Mutating a nanobody against a DUF177 domain-containing protein

The starting design was a 112-residue nanobody modelled against the strands of a DUF177 domain-containing protein from a Tissierellia bacterium. All structures and outcomes here were predicted by computer, and none was tested experimentally.

Target: MKKLISALQFQNSVEFDENYLLDLGGEGEDKAHIWGRLSREGQEYVLDYEGDALLSSTCDRCLEACQCSIHVDYCEQLDEETMEMGLEEIARQEFILQRPLQILCSQDCKGLCIHCGANLNKGACNCEAPVDPRLEKLLTLIKD

Starting nanobody: EVQLVESGGGLVQAGGSLRLSCVASGIDFNLIYMAWYRQPPGNERDWVATIVDDRESYADSVKGRFTVSRDNAKNTLYLQMNSLEPEDTATYYCWDLEYDIWGQGTLVTVSS

A model of the two together, with the target as the first chain:
Amino acid sequence: MKKLISALQFQNSVEFDENYLLDLGGEGEDKAHIWGRLSREGQEYVLDYEGDALLSSTCDRCLEACQCSIHVDYCEQLDEETMEMGLEEIARQEFILQRPLQILCSQDCKGLCIHCGANLNKGACNCEAPVDPRLEKLLTLIKD
Amino acid sequence: EVQLVESGGGLVQAGGSLRLSCVASGIDFNLIYMAWYRQPPGNERDWVATIVDDRESYADSVKGRFTVSRDNAKNTLYLQMNSLEPEDTATYYCWDLEYDIWGQGTLVTVSS
Repeated sequence: MKKLISALQFQNSVEFDENYLLDLGGEGEDKAHIWGRLSREGQEYVLDYEGDALLSSTCDRCLEACQCSIHVDYCEQLDEETMEMGLEEIARQEFILQRPLQILCSQDCKGLCIHCGANLNKGACNCEAPVDPRLEKLLTLIKD
Repeated sequence: EVQLVESGGGLVQAGGSLRLSCVASGIDFNLIYMAWYRQPPGNERDWVATIVDDRESYADSVKGRFTVSRDNAKNTLYLQMNSLEPEDTATYYCWDLEYDIWGQGTLVTVSS
């Protein structure tokens, strides 16, 4: 933030393009990219940026590791407290705010079988428990 | 091993067009977050365009002239570059955020 504010002494707006590793509440730090501008409009500073991050997490239905993209679009007049936070922290807070309530590996995630816990995205589960060949043989004997 | 290979660069006159391709290999698929960057001769690498899912974003210097797209069936990222200017001369790189990998680059030269 300080470098951007210093550059505004010589021009009305300053563009930026920054990559960060951010703690977005997932499994460690996640990569994020923001791009935009900081402008001086009279006595006010206006921060206007977009960003994308790829959050590493766990699917809420099937519990497999997955990734979730988060997009932010931010345009605010900054107050003194927010300017002191700095661009990285402003971005981190906005990405957290835009984090989806439910994280899924895909919109079509089938989840886990409630009976056996098998991941239904990886194929059919054993809800109709597979008949052991020895048990199948026994079942044919019981028919008589 | 994930690899990215760019192609489609070359020499073109100002006002011309080129389409760059970036083929991803060595993955089971769904590169969610990919981008194009460029490095002009003697300068740092600059962001050009990003595609995340179906959302496209562009640097101001290329908006309206360049279009990023992808074909997930072919694992290919594209950059359509129209109305090329000499200032677009650079080596163009494909990048994937998930694996943090770069292609080897393809040179685009725009002559006056």

Residues are numbered sequentially along each chain, not by an antibody scheme. Target residues are labelled as such, and all others belong to the binder.

In CDR1, I32 lay against target L54 and Y33 against target D52. CDR2 reached target W35, D52, S69 and H71, while CDR3 met target K31, L54 and Q67. From the framework, W47 rested on target H33 and W35, and D60 formed a salt bridge with target R37. Each trial mutated the best design so far, called the template.

Trial 1 made R55→N/S57→M/D100→W. R55 had hydrogen-bonded to target H71, S57 had touched target W35, and D100 had paired with target K31. The predicted loss was large, and no reliable binding pose emerged. Removing a salt bridge while adding bulk may have contributed, but the mutations could not be judged separately.

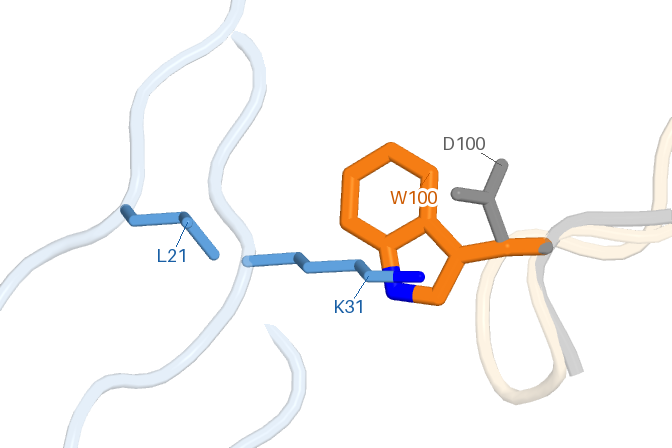
Binder D100→W with target L21 and K31; close-ups show the old side chain in gray, the new one in orange and target residues in blue. These views use one predicted model apiece and draw its polar contacts as dashes; the description keeps to bonds found in a majority of the models.

Trial 2 made L97→R/D100→Q in CDR3, where both residues touched target K31 and L97 also met target L54. The variant scored far below the template and could not be placed with confidence. Adding a positive charge and removing a negative one beside a lysine probably made the electrostatics unfavorable.

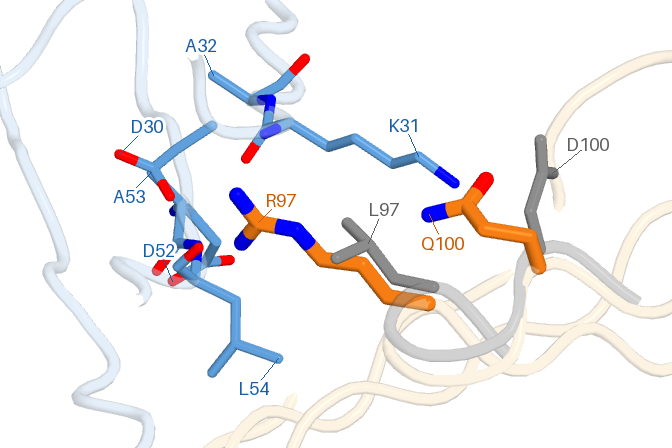
Binder L97→R/D100→Q with target K31, D52 and L54.

Trial 3 made E56→Q/L97→M. E56 had no consistent partner, whereas L97 lay against target K31 and L54. The pair was predicted to improve binding and became the template. M97 kept the same neighbors and Q56 stayed free, so the contacts did not explain the gain. Flexible methionine may have fitted better, or shedding a negative charge may have helped against this acidic target.

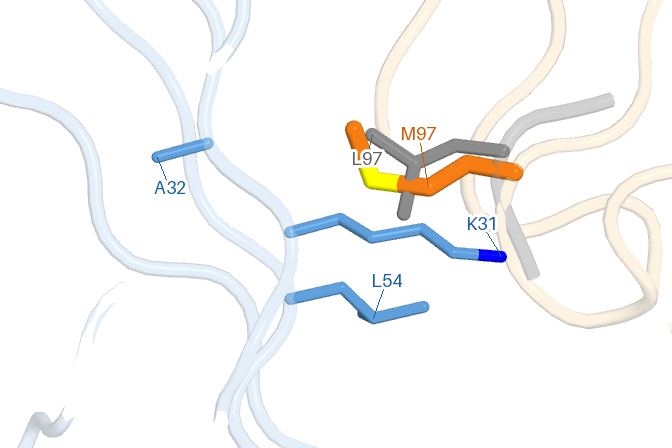
Binder L97→M with target K31, A32 and L54.

Trial 4 made Y33→W/S57→G. Y33 now touched target D52 and L54, and S57 touched target W35. Together the mutations were predicted to weaken binding. W33 spread farther, adding target A32, H33 and A53, but G57 only grazed target W35 and E98 left target Q67. Losing the serine side chain may have outweighed the broader aromatic contact.

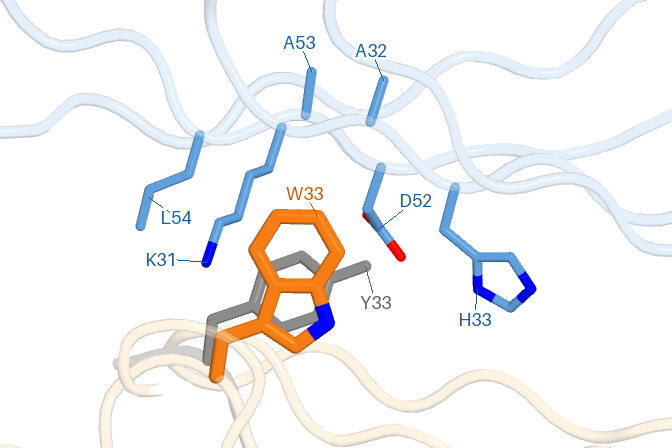
Binder Y33→W with target A32, H33, D52, A53 and L54.

Trial 5 made Y33→H alone, replacing the ring that lay on target D52 and L54. It was predicted to be strongly deleterious, leaving no dependable pose. The smaller, more polar imidazole probably covered too little of the strand surface.

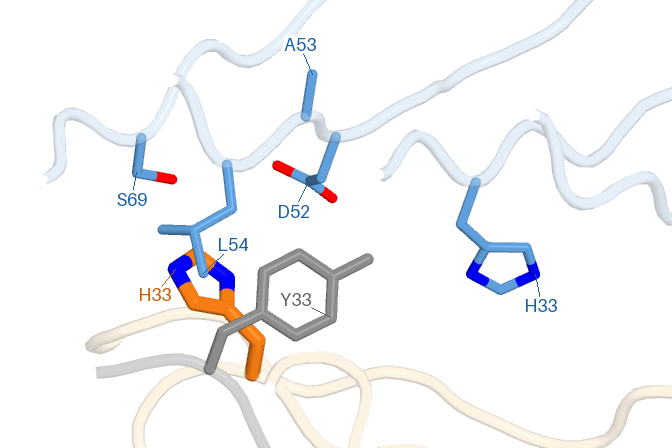
Binder Y33→H with target H33, D52 and L54.

Trial 6 made V52→N/S57→Y/M97→L. V52 had contacted target D52, S57 target W35, and M97 target K31 and L54. The combination was predicted to impair binding severely, and its placement was uncertain. Leucine had been tolerated in the starting design, so the polar N52 or bulky Y57 seemed the likelier cause.

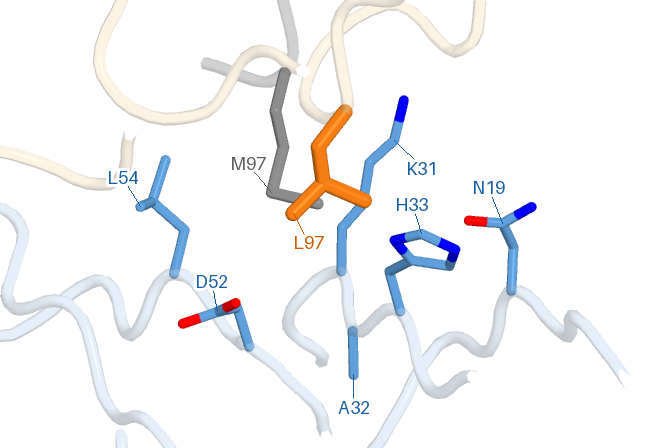
Binder M97→L with target K31, H33 and L54.

Trial 7 made R55→H in CDR2. In this template the arginine formed a salt bridge with target D52, besides stacking against and hydrogen-bonding to target H71. The result was a predicted gain, and the variant became the template. H55 kept only the packing on target H71, but the interface shifted around it. Y33 reached target K31 and bonded to the backbone of target D52, and framework Y37 bonded to target N19. Meanwhile D53 lost its hydrogen bond to target S69, and M97 and E98 lost packing on target K31 and Q67, respectively. The compact ring may have let the nanobody settle more favorably, even without the salt bridge.

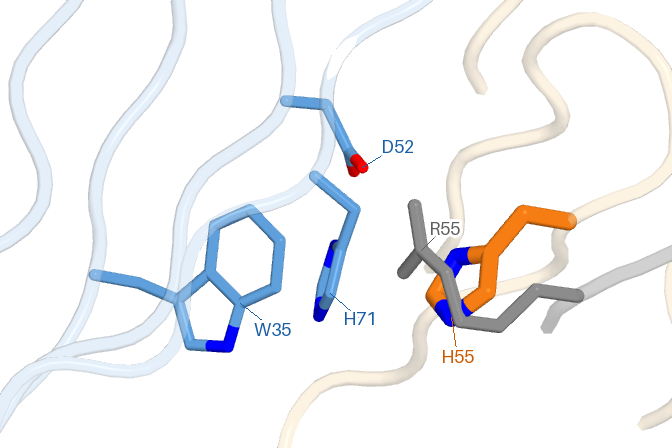
Binder R55→H with target W35, D52 and H71.

Trial 8 made Y33→S/W95→G. Y33 now spanned target K31, D52, A53 and L54, and W95 in CDR3 touched target N19. A large predicted loss followed, with no convincing pose. Removing both aromatic side chains presumably stripped away much of the packing surface.

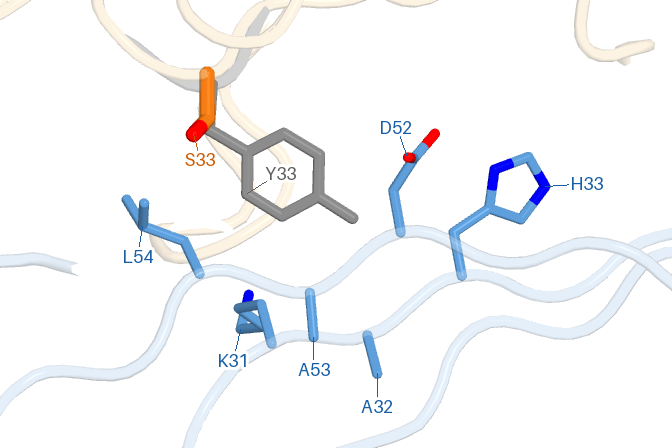
Binder Y33→S with target K31, D52, A53 and L54.

Trial 9 made I32→Y/H55→R/S57→K. I32 had rested on target L54 and H55 on target H71, while S57 touched target W35 and hydrogen-bonded to target D52. This variant scored far below the template and found no settled position. It undid the preceding gain, and its longer side chains may also have crowded the interface.

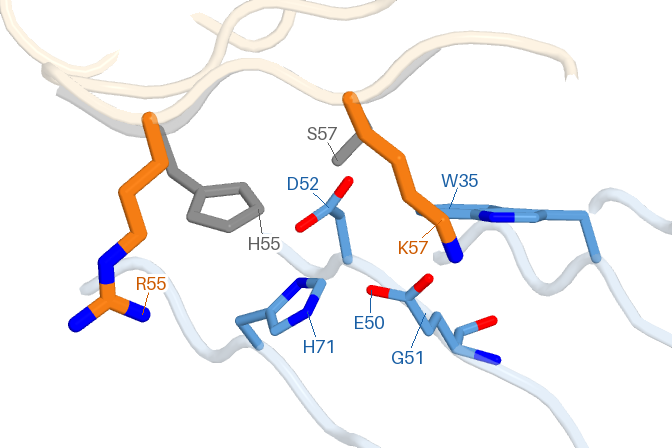
Binder S57→K/H55→R with target W35, E50, D52 and H71.

Trial 10 made Y33→R, at the residue covering target K31 and D52 through L54. Binding was predicted to weaken greatly, and the model gave no trustworthy pose. Arginine might have paired with target D52, but it probably could not replace a broad ring, and target K31 could have repelled it.

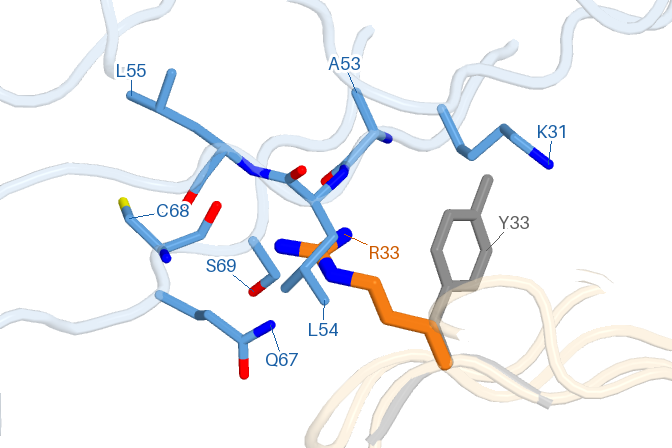
Binder Y33→R with target K31, A53 and L54.

Trial 11 made W95→S, changing the residue that lay against target N19. The mutation was predicted to be strongly deleterious. S95 had no lasting contact, Y33 slipped off target D52 and A53, and Y37 lost its bond to target N19. New contacts, V52 with target S69 and K63 with target E50, did not compensate. The tryptophan may therefore have helped hold neighboring residues in place.

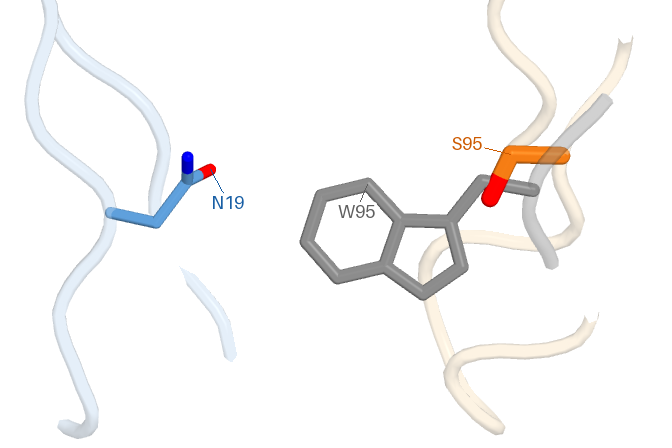
Binder W95→S with target N19.

Trial 12 made M97→F, where the methionine's backbone hydrogen-bonded to target K31. The predicted loss was large. F97 packed against target K31 and L54, and K63 paired with target E50, but the backbone bond disappeared. Y33 also left target K31, and Y37 and W95 left target N19. The rigid ring apparently won its contacts at its neighbors' expense.

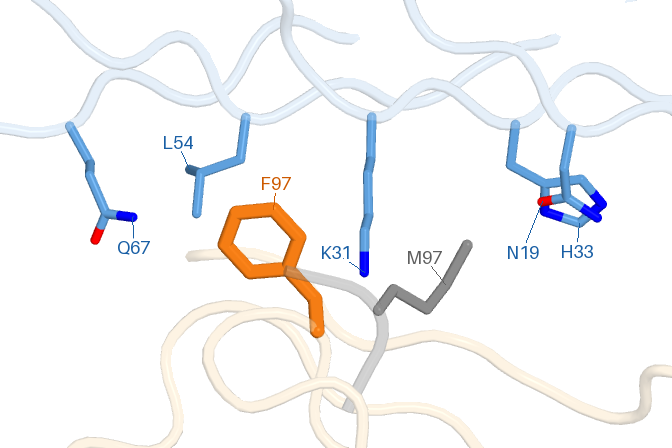
Binder M97→F with target N19, K31 and L54.

Trial 13 made Y33→D, replacing the tyrosine that packed across the strands and bonded to the backbone of target D52. It was predicted to impair binding sharply, with no credible pose. Aspartate offered little packing surface and would probably have been repelled by target D52.

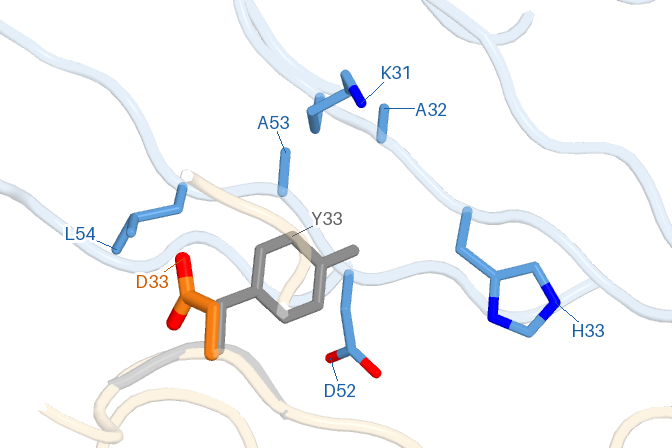
Binder Y33→D with target K31, D52 and L54.

Trial 14 made S57→L/W95→Y/M97→L. S57 had met target W35 and D52, W95 target N19, and the M97 backbone target K31. The variant scored far below the template, and its pose was unresolved. Leucine could not make the serine's hydrogen bond and tyrosine was smaller than tryptophan, but no single cause could be identified.

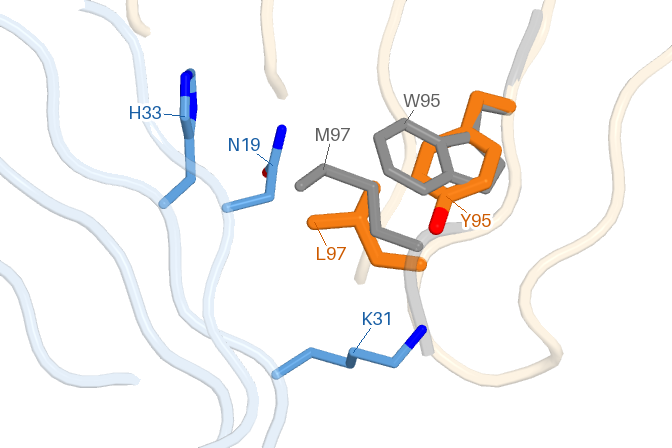
Binder M97→L/W95→Y with target N19, K31 and H33.

Trial 15 made N30→G/V52→W/Y99→S. N30 had only brushed target Q67, V52 lay against target D52, and Y99 had no regular partner. These mutations were predicted to weaken binding greatly, and no clear pose remained. Tryptophan may have been too large for the valine's space, although the other mutations could have altered the loops.

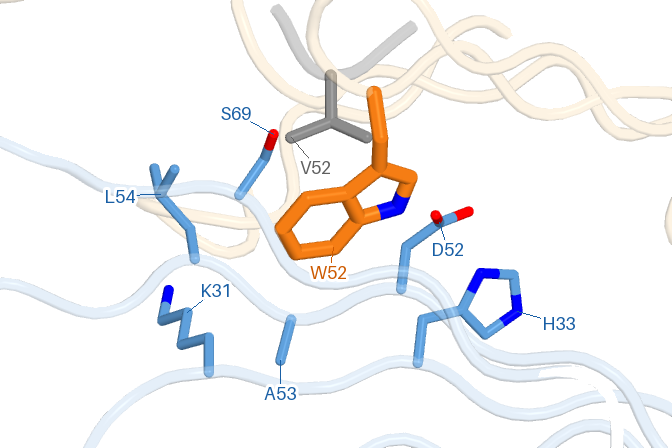
Binder V52→W with target H33, D52, L54 and S69.

Trial 16 made Y33→W/D53→T/E98→H. Y33 had covered target K31 and D52 through L54, D53 had scarcely reached target S69, and E98 had hydrogen-bonded to target Q67. The set was predicted to strengthen binding and became the template. W33 extended onto target A32 and H33, T53 packed on and hydrogen-bonded to target S69, and H98 made no steady contact. V52 also reached target S69, and K63 paired with target E50, though D60 came near that same acid. The contacts of Y37 and W95 with target N19 were lost, as was the M97 backbone bond. Wider coverage and less negative charge may have helped, but tryptophan alone could not be credited, since it had also appeared in trial 4, there without S57.

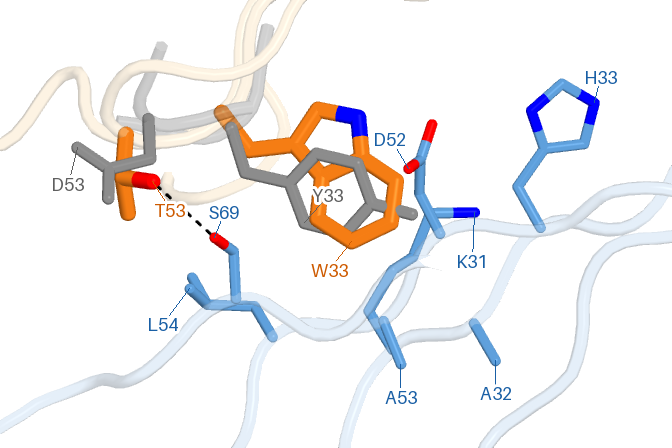
Binder Y33→W/D53→T with target A32, H33, D52 and S69.

Trial 17 made I32→F/H55→R, at residues resting on target L54 and H71, respectively. The outcome was a large predicted loss. R55 kept target H71 and regained the salt bridge with target D52, and the M97 backbone bond returned. However, F32 had no stable partner, and V52 and T53 both left target S69. As in trial 7, the salt bridge seemed to be worth less than the overall fit.

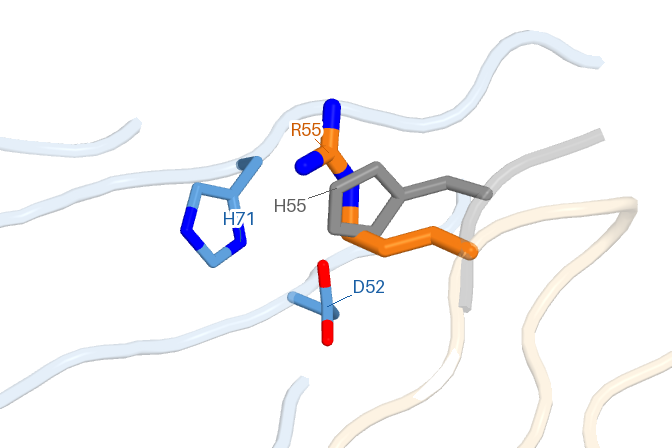
Binder H55→R with target D52 and H71.

The best design was thus that of trial 16, which scored far above the start and had a confidently predicted interface. It carried Y33→W/D53→T/R55→H/E56→Q/L97→M/E98→H.

Final nanobody: EVQLVESGGGLVQAGGSLRLSCVASGIDFNLIWMAWYRQPPGNERDWVATIVTDHQSYADSVKGRFTVSRDNAKNTLYLQMNSLEPEDTATYYCWDMHYDIWGQGTLVTVSS

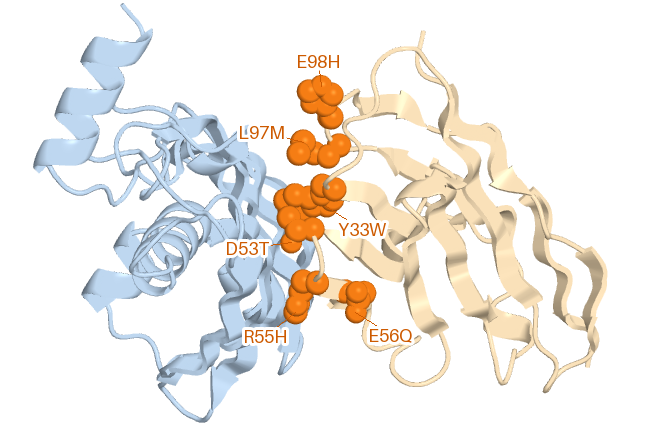
The whole final complex, with the target in pale blue, the binder in pale orange and side chains that differ from the start as orange spheres.

For this target, the predictions favor a large aromatic residue at binder position 33, lying across target K31 to H33 and D52 to L54. Around it, they favor I32 against target L54, W47 against target H33 and W35, and tryptophan at 95 and flexible methionine at 97 beside target K31. In CDR2 they favor compact side chains: valine at 52 against target D52, threonine at 53 bonding to target S69, histidine at 55 against target H71, and serine at 57 between target W35 and D52. Framework D60 and K63 add salt bridges with target R37 and E50.

The predictions disfavor small or charged residues at 33, serine at 95, phenylalanine at 97 and arginine in place of histidine at 55. Aromatic residues at 32 and replacements at 52, 57 or 100 also fared poorly, though only in combination with other mutations. Overall, close packing across the strands appeared to matter more than any single salt bridge.